The binder covers a surface of a DUF2591 domain-containing protein from Bacteroidales that consists of an exposed strand, the loops beside it and the end of a helix. The surface mixes aromatic and aliphatic side chains with a few charged ones.

Target sequence: MNKEVLSISQMEHLQELGLDTSKASCYIWEAEGKEYLYWGKCEDANGIPTFTLPDILELLPKEICGNEITIYHHRNYWSIYYYGIYSVENKSLIDAAYEMLCCCAENGDIKERK

Starting binder: DIEEKAEEVLKKIIEKKTVNVKLTQEETKAVAELAREFLKETGSRVVYPTNRKTGIVKFSLRED

Predicted complex (target, then binder):
């Protein structure tokens, strides 16, 4: 099964980096040691917003210093890079996007901040 | 010389697998170019989820 959204811990880290998570397309609800995924905005204070891959891509800059974002699959991994600026990889596309989002947020490349 | 610096950095990446080094953007791009050639020759990848605020680039070698 392909991972559809970020984990709670990944979303907590993005919040620590100062990202605005209010526009997330999904939320996770925890009950009885299980996680449930719902589409839409959570009206319950216990729901945790979580990003889909499209949510992450909307936040990532289209270019940095004239280098456009590139997503490439090679062998068993996904690579995301701004050539000569940042390069990350992961077997999971959404996790590679998460790594890039963290990197961009840490470096001040993300405009949508809290 | 930027090319000599980039060759030295790539050599260190290959030897140590993880290297933190302060580089200019031009030097980082030169290393990325050499890393692209290294990938074609060996299949080994170089990633750099970098901190541009300090200029310190965190290179890591990834092998299957």
């Amino acid at each position: 099964m392909n991972k559809e959204v970020l984990s709670i811990s990944q979303m907590e880290h993005l919040q620590e980096l100062g990202l605005d998570t209010s526009k997330a397309s999904c939320y996770i609800w925890e009950a009885e040691g299980k996680e449930y995924l719902y589409w839409g905005k959570c009206e319950d204070a216990n729901g945790i917003p979580t990003f889909t891959l499209p949510d992450i891509l909307e936040l990532l800059p289209k270019e940095i210093c004239g280098n456009e974002i590139t997503i490439y699959h090679h062998r068993n991994y996904w690579s995301i890079y701004y050539y000569g600026i940042y390069s990350v990889e992961n077997k999971s596309l959404i996790d590679a996007a998460y790594e890039m989002l963290c990197c961009c947020a840490e470096n001040g490349d993300i405009k949508e901040r809290k | 010389d930027i090319e000599e610096k980039a060759e030295e950095v790539l050599k260190k990446i290959i030897e140590k697998k993880t290297v933190n080094v302060k580089l200019t953007q031009e030097e980082t791009k030169a290393v990325a170019e050499l890393a692209r050639e290294f990938l074609k020759e060996t299949g080994s990848r170089v990633v750099y989820p970098t901190n541009r605020k300090t200029g310190i680039v965190k290179f890591s070698l990834r092998e299957d």

Every structure and every effect on binding described here is a computational prediction, not an experimental measurement. The binder lays its second strand along target residues Ile85 to Glu89 and its second helix against the loop at target Tyr83 and Gly84. Each mutant is compared with the parent, the best design up to that point.

## Mutant 1: Leu39Met and Lys53Pro

Binder Leu39, in the second helix, grazes target Tyr77. Binder Lys53, in the loop after the second strand, hydrogen-bonds to the backbone of target Glu106 and rests on Asn107. The pair of changes is disfavored by the calculation, and no reliable complex emerges. Proline may constrain the loop, but its effect cannot be separated from the methionine's.

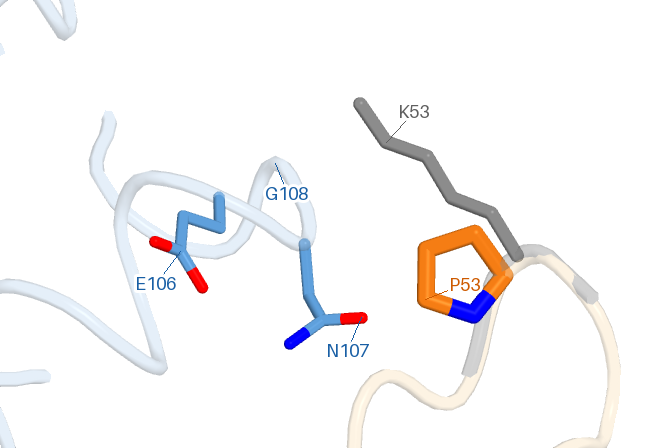
Lys53Pro laid onto the parent's pose near target Glu106 and Asn107, with the old side chain gray, the new one orange and target residues blue. Dashes in these pictures mark polar contacts in a single prediction; a bond that most other predictions lack is treated as absent in the text.

## Mutant 2: Ala32Glu and Arg36Glu

Binder Ala32 and Arg36, a helical turn apart, both lie against target Tyr83. Predicted affinity is lower with the two glutamates, and the binder's placement becomes uncertain. Neighboring carboxylates may repel each other and cover an aromatic ring poorly.

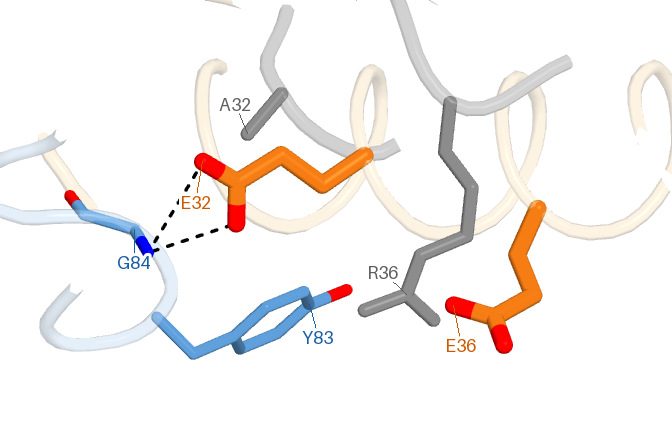
Ala32Glu and Arg36Glu beside target Tyr83 and Gly84.

## Mutant 3: Gln25Ile

Binder Gln25, early in the second helix, contacts target Cys65 and Ile85. The change is computed to be unfavorable, with no dependable binding geometry. Isoleucine would ordinarily suit such nonpolar neighbors, so the contacts do not explain the result in this parent.

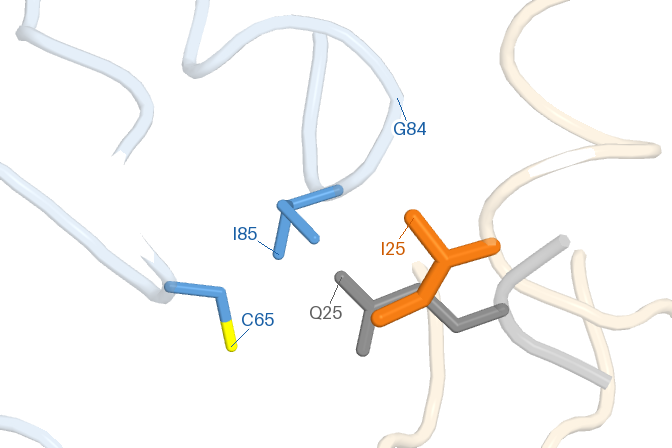
Gln25Ile with target Cys65, Gly84 and Ile85.

## Mutant 4: Gly43Asp

Binder Gly43, in the loop before the second strand, makes only glancing contact with target Arg75. Aspartate is disfavored by the calculation, and the model fails to settle on a complex. Although an acid could pair with the arginine, the turn may need backbone angles that glycine adopts more easily.

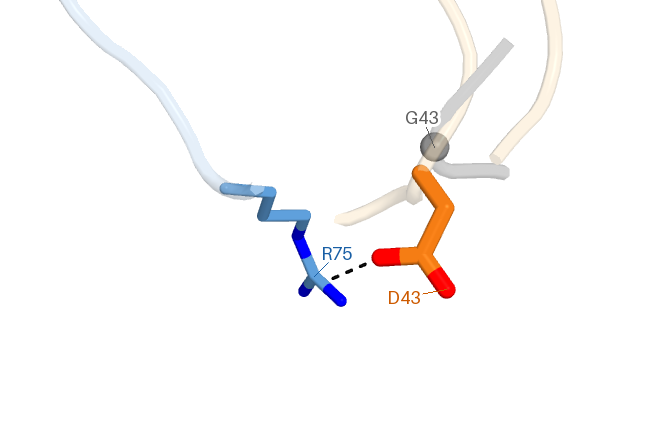
Gly43Asp near target Arg75.

## Mutant 5: Glu33Leu and Thr50Glu

Binder Glu33, on the second helix, hydrogen-bonds to target Tyr83. Binder Thr50, on the second strand, leans on target Tyr86 and bonds through its backbone to Asn107. This mutant has lower predicted affinity and cannot be placed reliably. Leucine cannot make the side-chain hydrogen bond, and glutamate suits a strand less well than threonine, so either could be responsible.

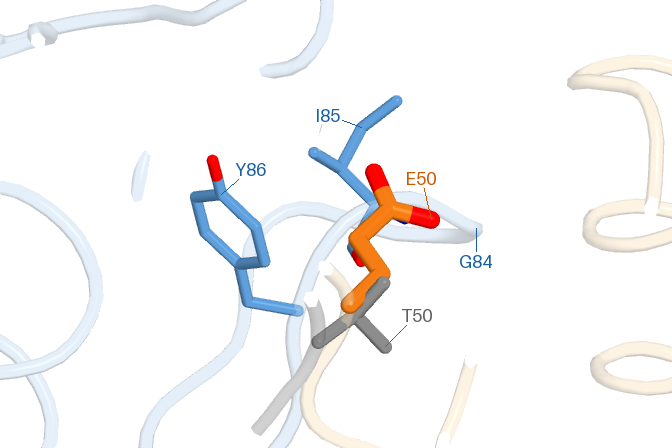
Thr50Glu laid onto the parent's pose beside target Gly84, Ile85 and Tyr86.

## Mutant 6: Tyr48His

Binder Tyr48, in the middle of the second strand, lies across target Gly84, Ile85, Tyr86 and Ser87. It hydrogen-bonds to the Gly84 backbone and pairs main chain to main chain with Ser87. Histidine is computed to be unfavorable and leaves the docking uncertain. Its smaller, more polar ring probably cannot cover this stretch and also reach Gly84.

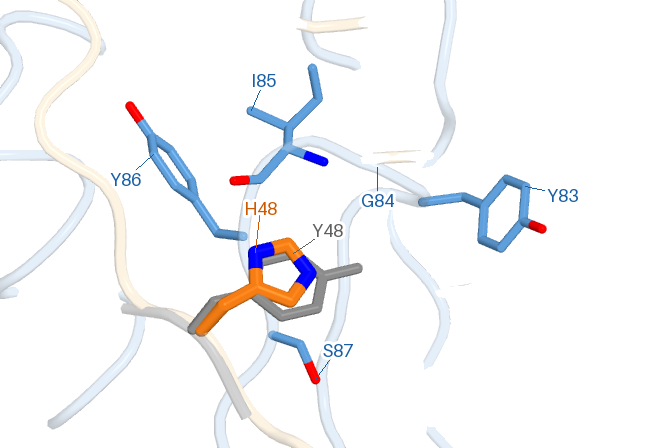
Tyr48His against target residues Tyr83 to Ser87.

## Mutant 7: Lys53His

This change replaces only the binder lysine that touches target Asn107 and bonds to the backbone of Glu106. Predicted affinity is essentially unchanged, and the parent is retained. Histidine still touches Asn107 but lacks the hydrogen bond, and binder Ala32 loses contact with target Tyr83. Neither lost interaction appears essential.

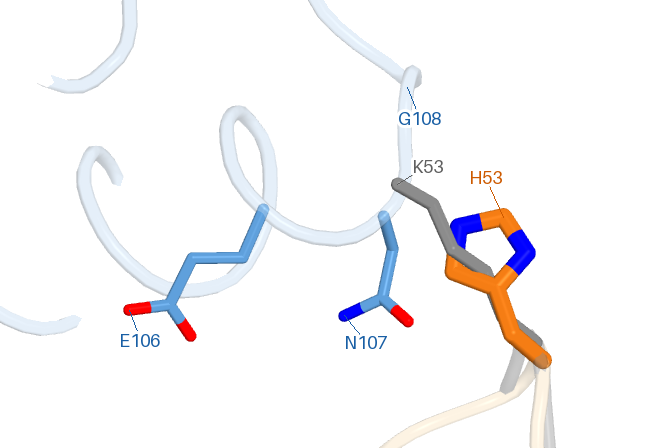
Lys53His near target Glu106, Asn107 and Gly108.

## Mutant 8: Tyr48Trp

A larger aromatic ring replaces the binder tyrosine that spans target Gly84 to Ser87. The calculation disfavors it and yields no trustworthy complex. Tryptophan offers more surface but no hydroxyl, which suggests that ring shape and the position of the polar group matter more than size.

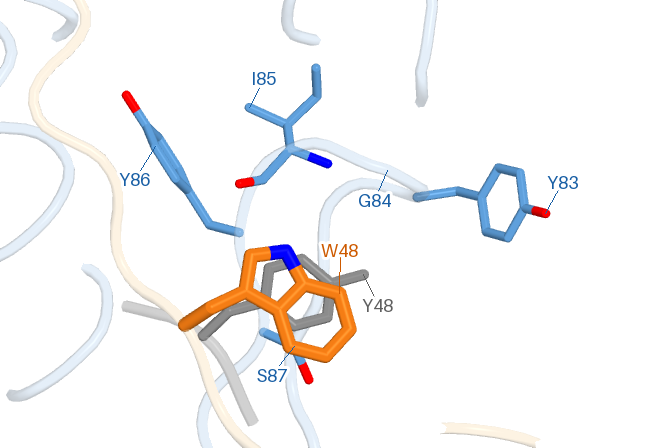
Tyr48Trp against target residues Tyr83 to Ser87.

## Mutant 9: Arg52Trp

Binder Arg52, in the loop after the second strand, forms a salt bridge with target Asp109. It also lies on and hydrogen-bonds to target Tyr86, and its backbone bonds to Asn107. Predicted affinity is lower with tryptophan, and the arrangement of the chains is unresolved. An indole could lie against a tyrosine, but it lacks the charge that probably anchors this loop.

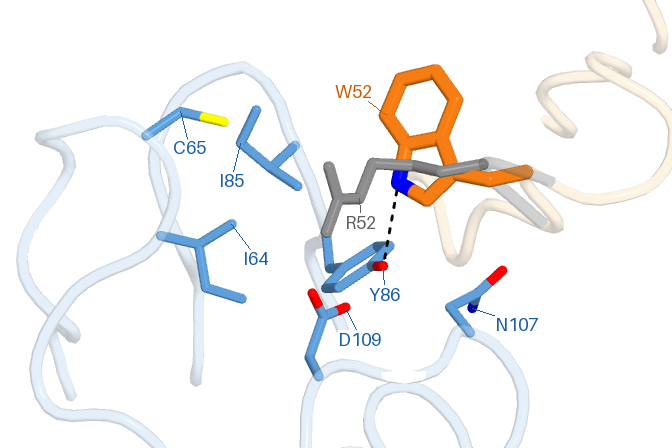
Arg52Trp among target Ile85, Tyr86, Asn107 and Asp109.

## Mutant 10: Tyr48Gln

Here a flexible amide replaces the binder ring that covers target Gly84 to Ser87 and bonds to the Gly84 backbone. The change is computed to be unfavorable, and no convincing binding mode is found. Together with the histidine and tryptophan results, this suggests that the site needs tyrosine's combination of a flat ring and a distant hydroxyl.

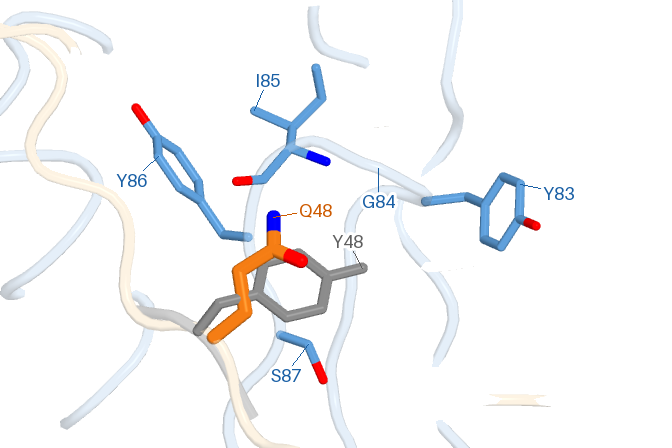
Tyr48Gln laid onto the parent's pose along target Tyr83 to Ser87.

## Mutant 11: Arg52Ser

A short, neutral side chain replaces the binder arginine that reaches target Tyr86 and Asp109. Serine is disfavored by the calculation, leaving the binder without a well-defined position. Both large and small neutral replacements fare poorly, consistent with a need for the salt bridge.

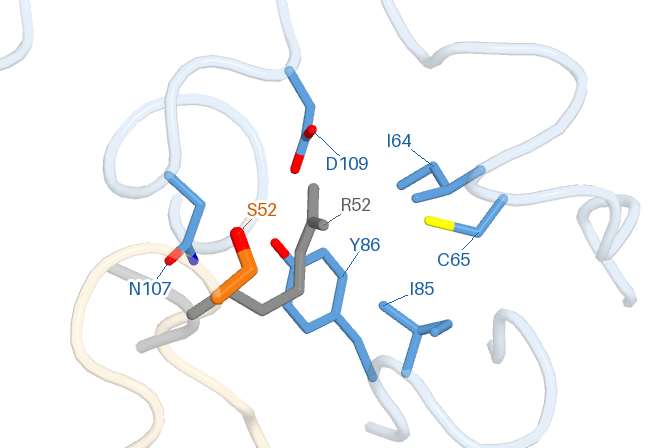
Arg52Ser laid onto the parent's pose near target Tyr86, Asn107 and Asp109.

## Mutant 12: Arg45Leu and Thr50His

Binder Arg45, at the start of the second strand, rests on target Tyr77 and forms a salt bridge with Glu89. Further along, binder Thr50 contacts target Tyr86 and Asn107. Predicted affinity is lower for the pair, and the modelled complex is unreliable. Loss of the charge or of the compact, strand-favoring threonine could account for this.

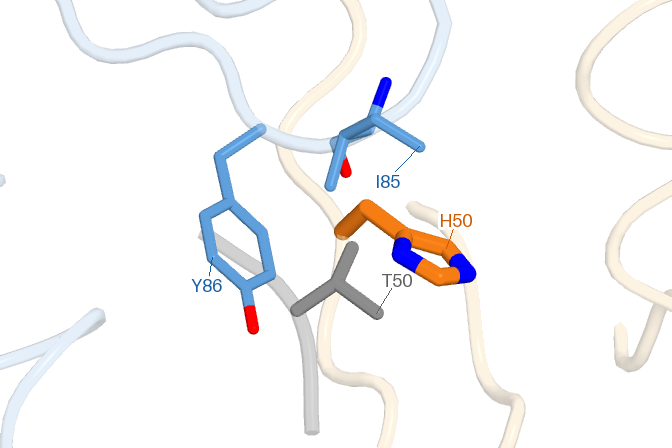
Thr50His beside target Ile85 and Tyr86.

## Mutant 13: Arg36Ala

This change shortens the binder's helical arginine, which lies against target Tyr83. It is computed to be unfavorable, with the binding geometry left in doubt. The long side chain may help seat the helix in this parent, though one contact is thin evidence for a mechanism.

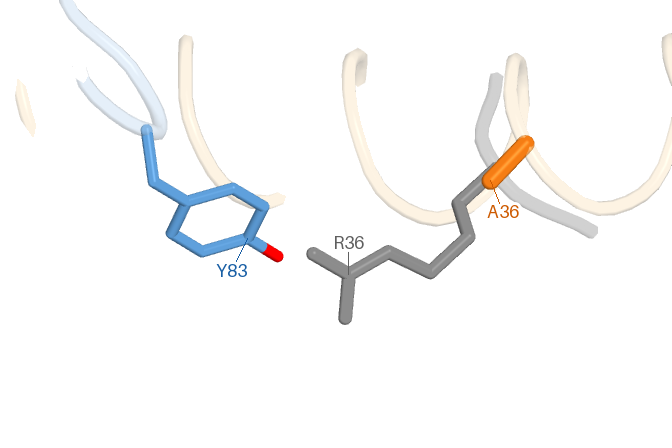
Arg36Ala next to target Tyr83.

## Mutant 14: Ala32Met and Lys53Gly

Binder Ala32 touches target Tyr83, while binder Lys53 meets target Glu106 and Asn107. The calculation disfavors the combination and gives no credible docking. Methionine may crowd the space under the helix, or glycine may loosen the loop.

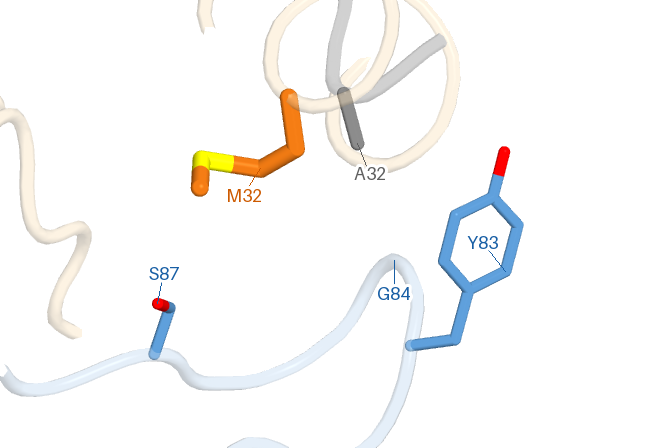
Ala32Met near target Tyr83, Gly84 and Ser87.

## Mutant 15: Pro49Gln and Ser60Thr

Binder Pro49, in the second strand, only brushes target Ser87, Val88 and Cys103. Binder Ser60, in the third strand, has no persistent contact with the target. Predicted affinity is much higher, and this mutant becomes the parent.

Binder Gln49 packs against target Tyr86 and Cys103 and hydrogen-bonds to Glu106, while binder Thr60 stays clear of the target. Next to the glutamine, binder Thr50 gains a main-chain hydrogen bond with target Ile85. The second helix also changes its contacts: binder Gln25 leaves target Cys65, touches Gly84 and bonds to the Tyr83 backbone, and binder Ala32 and Arg36 no longer rest on target Tyr83.

Proline lacks a backbone NH and distorts strands, so its removal plausibly lets the two strands pair further, while glutamine reaches the target helix. Threonine may also stabilize the binder's own sheet, and neither change is tested alone.

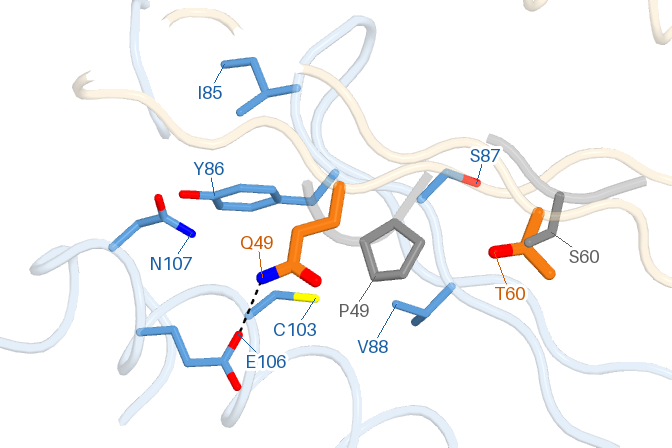
Pro49Gln and Ser60Thr, with target Ile85, Tyr86, Cys103 and Glu106.

## Mutant 16: Arg45Asn and Val46Met

In the new parent, binder Arg45 still lies on target Tyr77 and pairs with Glu89, and binder Val46 skims target Ser87. The changes are strongly disfavored by the calculation and are not kept. Asparagine touches both Tyr77 and Glu89 but forms no salt bridge, and methionine's contact with Ser87 remains marginal. The lost charge pair is a likely cause, although replacing a strand-favoring valine may contribute.

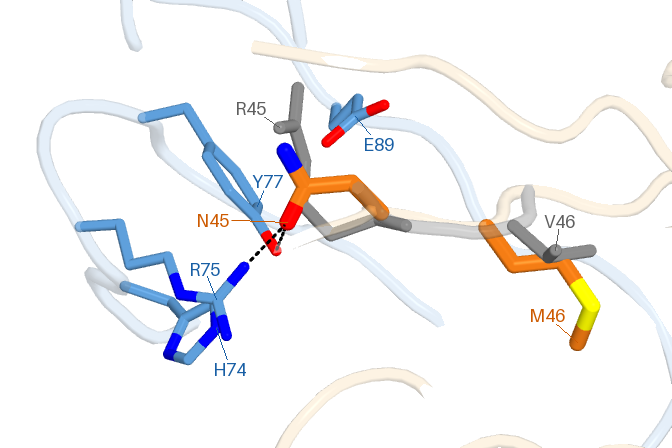
Arg45Asn and Val46Met near target Arg75, Tyr77 and Glu89.

## Mutant 17: Gln25Ile

The change from mutant 3 is now made in the parent carrying Gln49 and Thr60. Here binder Gln25 bonds to the backbone of target Tyr83 and contacts Gly84 and Ile85. Isoleucine is computed to be favorable and is carried forward.

It gives up the hydrogen bond but packs against target Cys65 as well as Gly84 and Ile85. Binder Lys29 gains a hydrogen bond to target Asn67, and binder Arg52 loses some packing against target Asp109 while keeping the salt bridge. The opposite outcomes of the same change suggest that isoleucine benefits from this nonpolar patch only once the rest of the interface holds the helix in a suitable position.

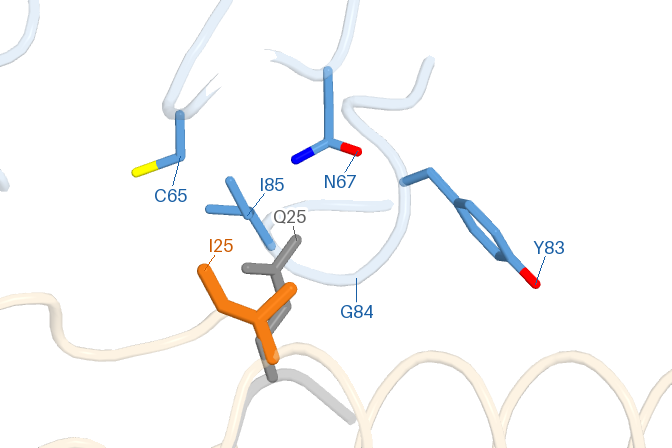
Gln25Ile with target Cys65, Asn67, Gly84 and Ile85.

## The resulting design

Mutant 17 is the best design overall, carrying Gln25Ile, Pro49Gln and Ser60Thr. Its interface is modelled with confidence, and its predicted affinity is much higher than that of the starting binder.

Final binder: DIEEKAEEVLKKIIEKKTVNVKLTIEETKAVAELAREFLKETGSRVVYQTNRKTGIVKFTLRED

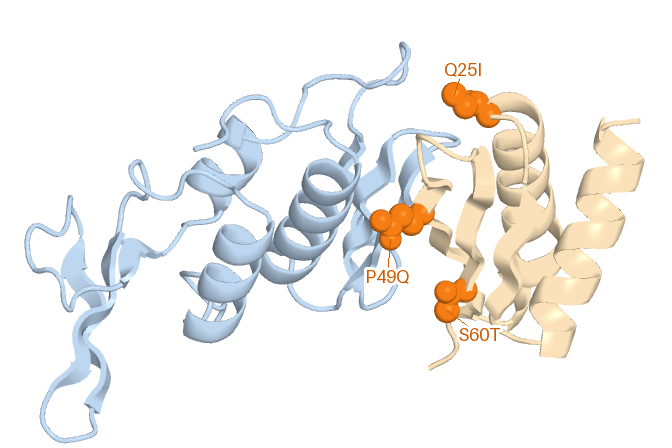
The whole final complex, with the target pale blue, the binder pale orange and the side chains that differ from the start as orange spheres.

The predictions favor a binder strand that pairs with the backbone of target Ile85 and Ser87. On that strand they favor tyrosine at position 48, over histidine, tryptophan or glutamine. They also favor glutamine at 49, reaching target Tyr86, Cys103 and Glu106, in place of proline, although that evidence comes with Thr60 present. Long, positively charged side chains flank this core, with binder Arg52 meeting target Asp109 and binder Arg45 meeting target Glu89. Neutral replacements are disfavored at both, though position 45 is changed only alongside others.

On the binder helix, the models favor nonpolar isoleucine at 25 against target Cys65 and Ile85, but only in the background containing Gln49 and Thr60. Polar binder residues Lys29 and Glu33 supply hydrogen bonds to target Asn67 and Tyr83. Binder position 53 tolerates histidine. Results in the starting design argue against aspartate at 43, alanine at 36 and paired glutamates at 32 and 36, though these preferences too may depend on the surrounding sequence.